User: My target is the archaeal Holliday junction resolvase Hjc: MATNRKIGNSFETEFCELLFQHGFWCHNMAQNAAGQPADVIAVKGKTAYLIDCKVCSNNRFPLSRVEENQHFAMETWKACGNGEGWFALKVEDEIIMIPHFSMVALSYEKSALNLTDIREYGTPLERWLKKC
My starting nanobody is: EVQLVESGGGVVQPGGSLRLSCVASRIIATNGMFAWYRQTPGNQRDWLATINYWMQDLYADSVKGRFTVSRDNAKNTVYLQMNSLRPEDTALYYCRDQYFDYWGQGTLVTVSS

Computed backbone of the complex, before any changes:
């Protein structure tokens, strides 16, 4: 029996299923109250990952879609001794991982990432998973 | 107030290398995101590279593979190693604290035969 919160495949659900297939423990926080700082906590081995999922319409990601609470949460995550926060971007048929550092640095230089930027500054999920 | 002072510019032949330095007058430790830019006459400043406190770096496509940014937190210094220089790299090079928006006065790099 599906609830309203699970009607259809959300990107966050798809992403968590992919990570689970690659040996991660994952929790999809996107099913919680609004205003949460990220969509997914994922763990593999001794490493935890804080990940926000974004669907990119029109092969474009406006950098304003990285919200202030997400910046704060990912900076705090890193300051507490964890690695980067990550953004999982669904663009066309790809999932591309961009670290929070790159989003911040690029936000001083451009208002949005086009597809070339996303591929240049990001890492395809398949390659990202091999580093985990 | 933080002052940023660039140095290391000069004249070099094509294919040569230079290392630029940017010294900050005091520590802007954990929030420091430092970047290098360059400017030719009549044009806007072009972003080249950024480095953060944890030594993560990001590069503009035009310089990726040729330029390397680094930093020494103990010396409050950011570096730009420029290899395989081309005449189009001739510019005034600036250091910037991206978070606080402080700029240096620049150091001139001239690449000519």
């Amino acid at each position: 029996m599906a609830t309203n919160r699970k009607i259809g495949n959300s990107f966050e659900t798809e992403f968590c299923e992919l990570l689970f297939q690659h040996g991660f423990w994952c929790h999809n926080m996107a099913q919680n109250a609004a205003g949460q700082p990220a969509d997914v906590i994922a763990v593999k081995g001794k490493t935890a990952y804080l990940i926000d999922c974004k669907v990119c319409s029109n092969n474009r990601f406006p950098l304003s879609r990285v919200e202030e609470n997400q910046h704060f949460a990912m900076e705090t995550w890193k300051a507490c001794g964890n690695g980067e926060g990550w953004f999982a971007l669904k663009v066309e048929d790809e999932i591309i991982m961009i670290p929070h550092f790159s989003m911040v640095a690029l936000s001083y230089e451009k208002s949005a990432l086009n597809l070339t930027d996303i591929r240049e500054y990001g890492t395809p999920l398949e390659r990202w998973l091999k580093k985990c | 107030e933080v002052q940023l002072v660039e140095s290391g510019g000069g004249v070099v032949q094509p294919g040569g290398s230079l290392r630029l330095s940017c010294v900050a007058s005091r520590i802007i430790a954990t929030n420091g995101m430092f970047a290098w830019y360059r400017q030719t006459p009549g044009n806007q400043r072009d972003w080249l590279a950024t480095i953060n406190y944890w030594m993560q770096d990001l590069y503009a496509d035009s310089v990726k593979g040729r330029f390397t940014v680094s930093r020494d937190n103990a010396k409050n210094t950011v570096y730009l190693q420029m290899n395989s220089l081309r005449p189009e790299d001739t510019a005034l090079y600036y250091c910037r604290d991206q978070y606080f928006d402080y700029w240096g006065q620049g150091t001139l790099v001239t690449v000519s035969s």
How does it sit?

Model: Every structure and outcome here is computed, with no experiment behind it. Numbering is sequential along each chain, not by an antibody scheme.

The binder gathers Met33 of CDR1 and Thr50, Asn52, Gln56 and Leu58 of CDR2 around Phe101, on a target helix. Binder Tyr37, Trp47, Arg96 and Gln98 meet target Glu109, while framework Lys64 forms a salt bridge with target Glu120.

User: Call the best design so far the reference. In the first trial, how's binding affected by swapping binder aspartate 57 to lysine and tyrosine 59 to tryptophan?

Model: Negatively, by prediction. In CDR2, Asp57 only grazes target Phe101, and Tyr59 makes a backbone hydrogen bond to target Tyr121. The variant has no reliable pose, and the effects of charge reversal and a larger ring cannot be separated.

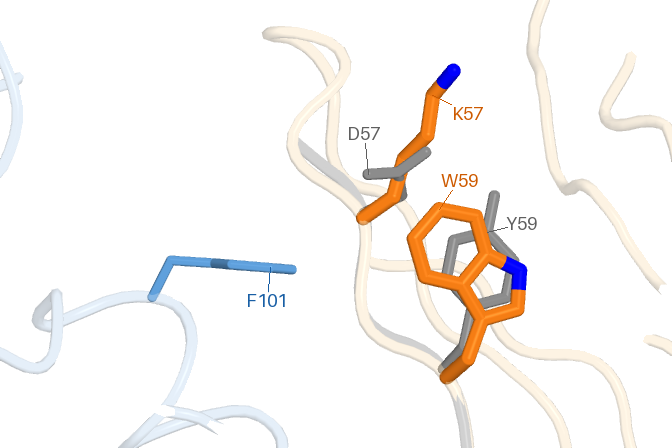
Aspartate 57 to lysine and tyrosine 59 to tryptophan, with old side chains gray, new ones orange and target Phe101 blue. Throughout, dashed lines are the polar contacts of just the one model drawn; the discussion ignores those that don't recur across predictions.

User: Quick sanity check on leucine 58 to isoleucine: gain, loss, or wash?

Model: A predicted wash, so the reference stays. Both side chains lie against target Phe101, Ser102, Leu106 and Tyr121, suggesting that this largely hydrophobic patch accepts either branching pattern.

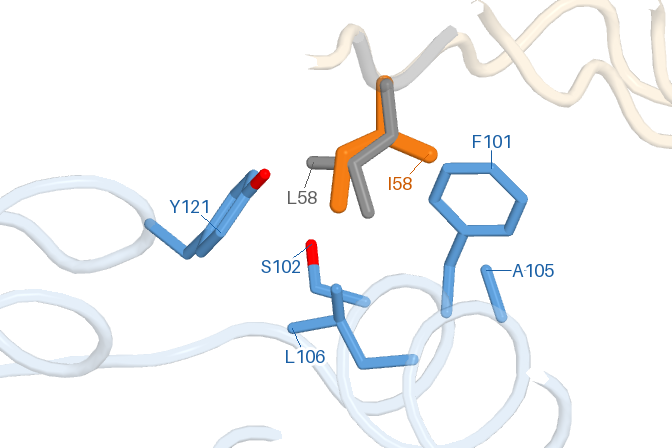
Leucine 58 to isoleucine, with target Phe101, Ser102, Leu106 and Tyr121.

User: Can the glutamine 98 to methionine variant out-bind the reference?

Model: Yes, it is predicted to, and it becomes the reference. This CDR3 position keeps its contact with target Tyr108 but gives up a hydrogen bond to target Glu109. Binder Arg96 also loses its salt bridge to that glutamate, and binder Met33 trades target Ala105 for Tyr108. Better nonpolar packing around the tyrosine may outweigh the polar losses.

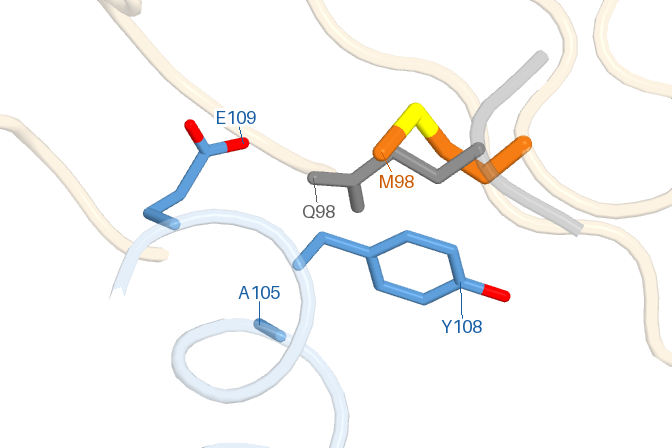
Glutamine 98 to methionine, with target Ala105, Tyr108 and Glu109.

User: Is it true, as my colleague thinks, that swapping asparagine 52 to leucine and tyrosine 59 to serine gives poorer binding?

Model: Yes, predicted binding is far poorer. In the reference, Asn52 touches target Phe101 and Tyr59 bonds to target Tyr121. The variant cannot be placed confidently, and this trial alone cannot apportion the blame.

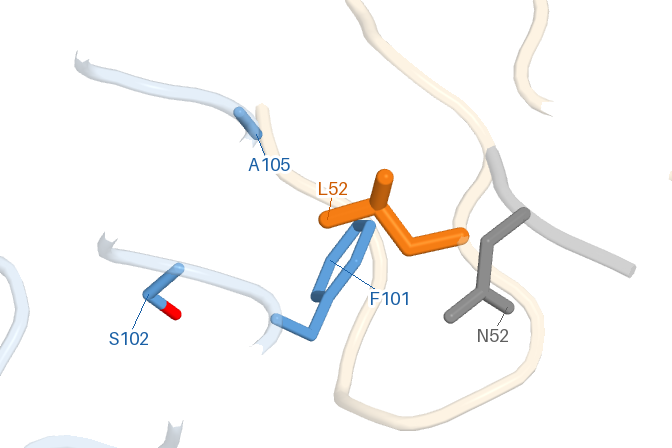
Asparagine 52 to leucine, overlaid on the earlier pose, with target Phe101, Ser102 and Ala105.

User: Is binding enhanced by glutamine 56 to asparagine?

Model: No, it is diminished in the model. The side chain still touches target Phe101 but loses its hydrogen bonds to target Lys78 and Glu84, probably because it is one carbon shorter.

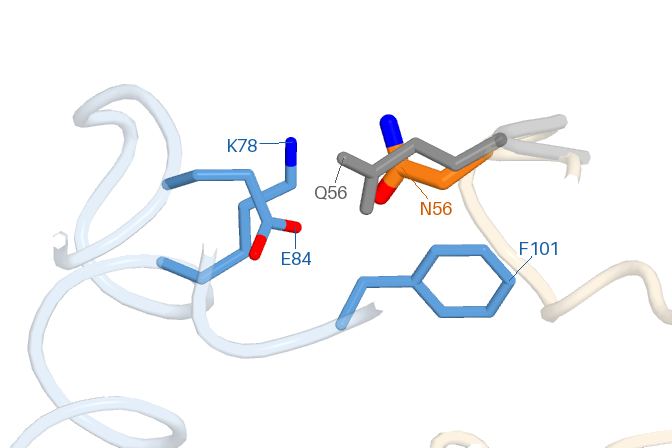
Glutamine 56 to asparagine, with target Lys78, Glu84 and Phe101.

User: I was wondering whether threonine 50 to valine with asparagine 52 to glycine makes a weaker binder.

Model: Yes, a far weaker one is predicted, with no dependable pose. Both original residues touch target Phe101, and Thr50 also meets target Ala105. Valine removes a hydroxyl, while glycine removes a side chain and may loosen the loop. Either could hurt.

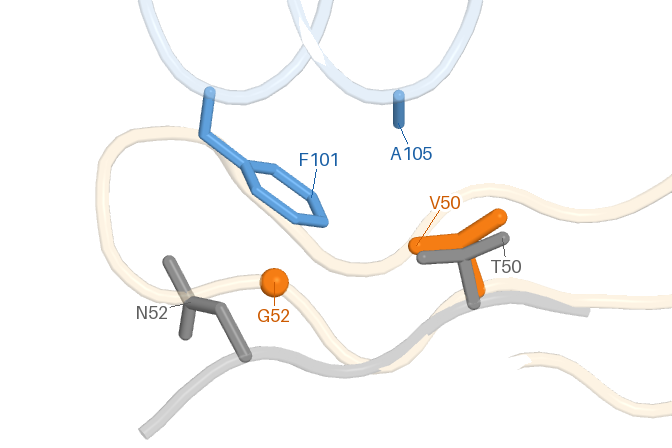
Threonine 50 to valine and asparagine 52 to glycine, overlaid on the earlier pose, with target Phe101 and Ala105.

User: How's binding affected by leucine 58 to phenylalanine?

Model: Very negatively, in the prediction. Leucine nestles among target Phe101, Leu106 and Tyr121, whereas the variant finds no convincing placement. The rigid ring is hydrophobic too, but probably too bulky for that space.

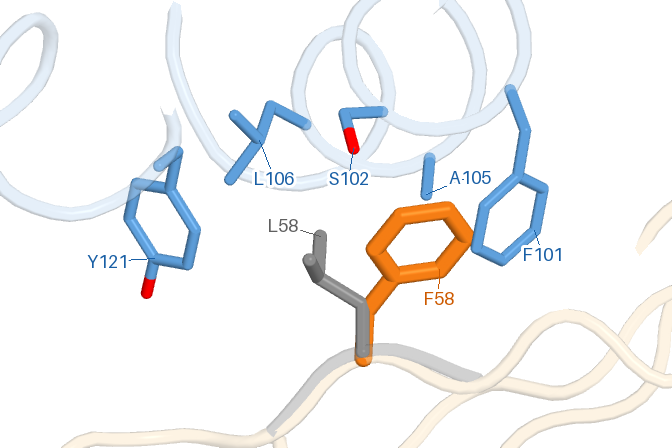
Leucine 58 to phenylalanine, overlaid on the earlier pose, with target Phe101, Leu106 and Tyr121.

User: Quick check on aspartate 57 to phenylalanine plus leucine 58 to phenylalanine: gain, loss, or wash?

Model: A large predicted loss, again without a trustworthy pose. Phe58 already does comparable damage alone, and replacing Asp57, which hardly reaches target Phe101, brings no rescue.

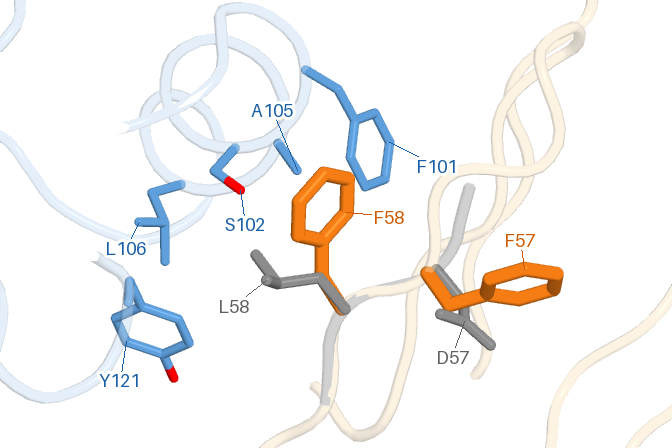
Aspartate 57 and leucine 58 to phenylalanine, overlaid on the earlier pose, with target Phe101, Leu106 and Tyr121.

User: Can the threonine 50 to methionine variant out-bind the reference?

Model: No, it is predicted to fall far short. Threonine fits against target Phe101 and Ala105. The longer methionine may crowd that helix, though its pose is too uncertain to tell.

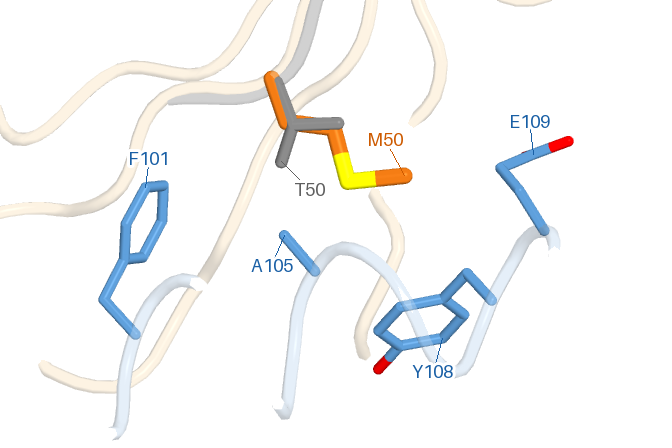
Threonine 50 to methionine, with target Phe101, Ala105, Tyr108 and Glu109.

User: My colleague thinks tryptophan 54 to aspartate with glutamine 56 to tyrosine binds more poorly than the reference. Is that true?

Model: Yes, much more poorly, according to the model, and no clear pose emerges. The swaps remove a CDR2 ring resting on target Lys78 and an amide that hydrogen-bonds to target Lys78 and Glu84. Either loss, or tyrosine's bulk, could be responsible.

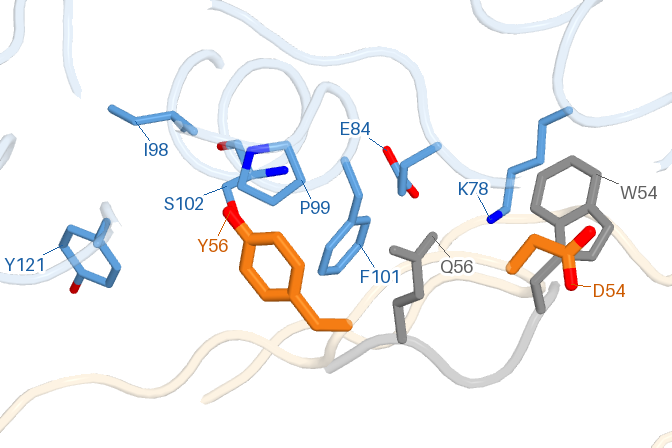
Tryptophan 54 to aspartate and glutamine 56 to tyrosine, overlaid on the earlier pose, with target Lys78, Glu84 and Phe101.

User: Is binding enhanced by threonine 50 to serine?

Model: No, predicted binding is diminished, and the placement is uncertain. Serine keeps the hydroxyl but lacks threonine's methyl group, which plausibly helps fill the space against target Phe101 and Ala105.

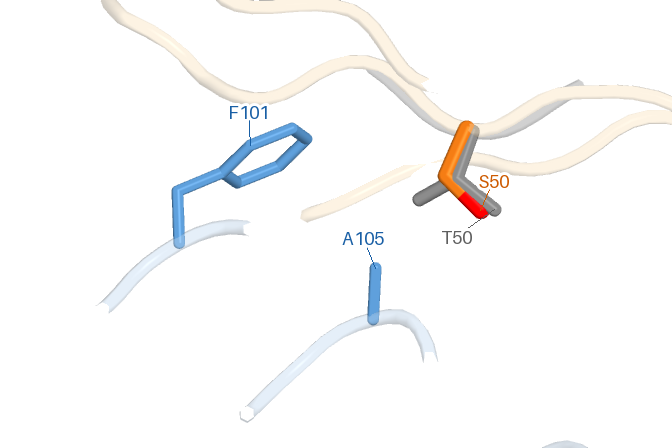
Threonine 50 to serine, with target Phe101 and Ala105.

User: Might you tell me if asparagine 52 to leucine alone makes a weaker binder?

Model: Yes, far weaker by prediction, with no settled pose. This swap could therefore explain the earlier loss alongside Ser59. Although the position touches target Phe101, it seems to need something smaller or more polar than leucine.

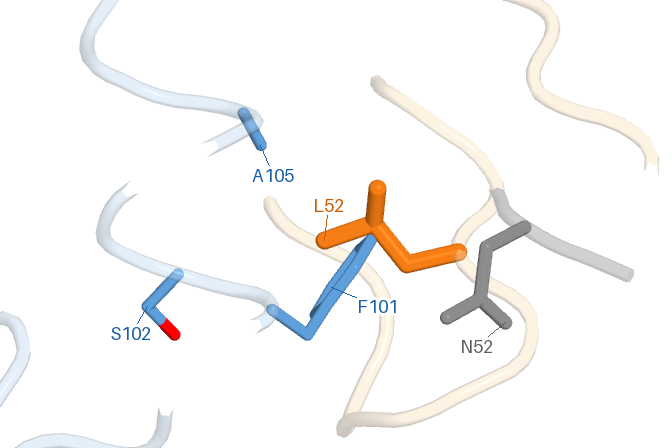
Asparagine 52 to leucine, overlaid on the earlier pose, with target Phe101, Ser102 and Ala105.

User: How's binding affected by leucine 58 to isoleucine with tyrosine 99 to arginine?

Model: Positively, in the model, and both swaps enter the reference. Ile58 keeps leucine's partners, and neither residue at CDR3 position 99 touches the target consistently. Isoleucine alone is neutral in the starting design, which hints at a role for Arg99, but the contacts don't explain the gain.

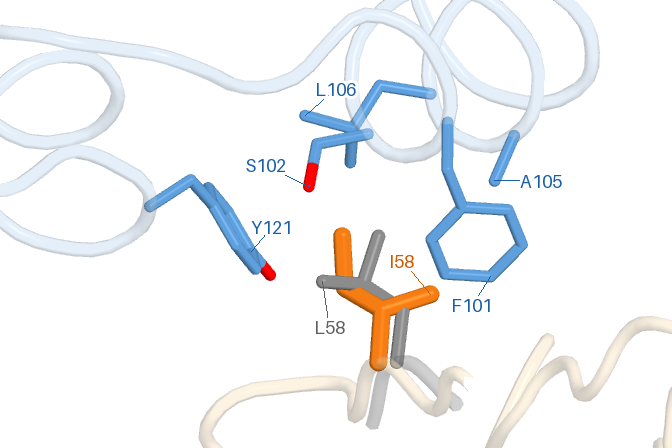
Leucine 58 to isoleucine, with target Phe101, Ser102, Leu106 and Tyr121.

User: Quick check on asparagine 52 to aspartate plus glutamine 56 to asparagine: gain, loss, or wash?

Model: A predicted gain, making this the reference. Both positions still touch target Phe101. Asp52 adds a salt bridge to target Lys78, despite the like charge of target Glu84 nearby, while Asn56 hydrogen-bonds to that glutamate but not the lysine. Since Asn56 alone hurts in an earlier trial, the gain probably comes from the salt bridge or from the pair working together.

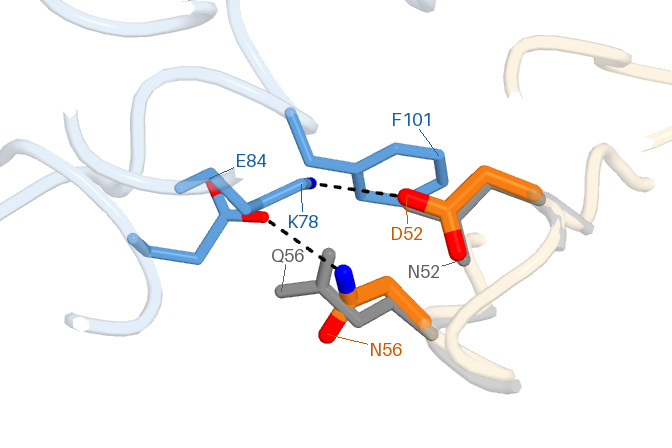
Asparagine 52 to aspartate and glutamine 56 to asparagine, with target Lys78, Glu84 and Phe101.

User: Can threonine 50 to arginine with arginine 96 to threonine out-bind the reference?

Model: No, it falls far short in the prediction and lacks a credible pose. By now CDR3's Arg96 only brushes target Tyr108 and Glu109. A long, charged side chain forced against target Phe101 and Ala105 is the likelier cause, though neither swap is isolated.

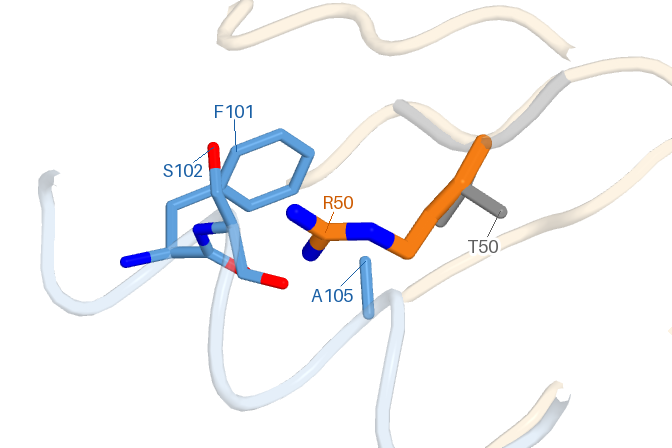
Threonine 50 to arginine, overlaid on the earlier pose, with target Phe101, Ser102 and Ala105.

User: Which design is best overall?

Model: The one carrying Asp52, Asn56, Ile58, Met98 and Arg99: EVQLVESGGGVVQPGGSLRLSCVASRIIATNGMFAWYRQTPGNQRDWLATIDYWMNDIYADSVKGRFTVSRDNAKNTVYLQMNSLRPEDTALYYCRDMRFDYWGQGTLVTVSS
It is predicted to bind far better than the start, with a confidently modelled interface.

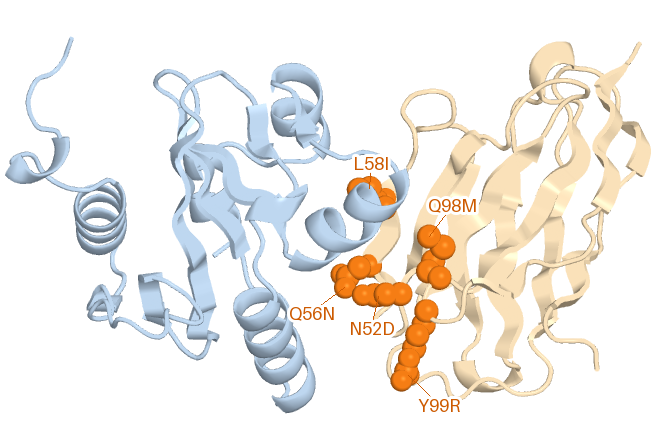
The final complex, with the target pale blue, the binder pale orange and changed side chains as orange spheres.

User: What does this target want from a binder?

Model: The predictions favor a close fit around target Phe101, supplied by binder Met33 and compact CDR2 side chains: threonine at 50, leucine or isoleucine at 58, and aspartate at 52 paired with asparagine at 56. That pair also engages target Lys78 and Glu84. Methionine at binder position 98 suits target Tyr108.

Other contacts persist without being tested singly: binder Tyr37 and Trp47 with target Glu109, Trp54 with target Lys78, Tyr59 with target Tyr121, and Lys64 with target Glu120.

In the binder, the predictions disfavor phenylalanine at 58, leucine at 52, lengthening or trimming Thr50, and shortening Gln56 alone. Around target Phe101, matching size and polarity appears to matter more than adding hydrophobic bulk.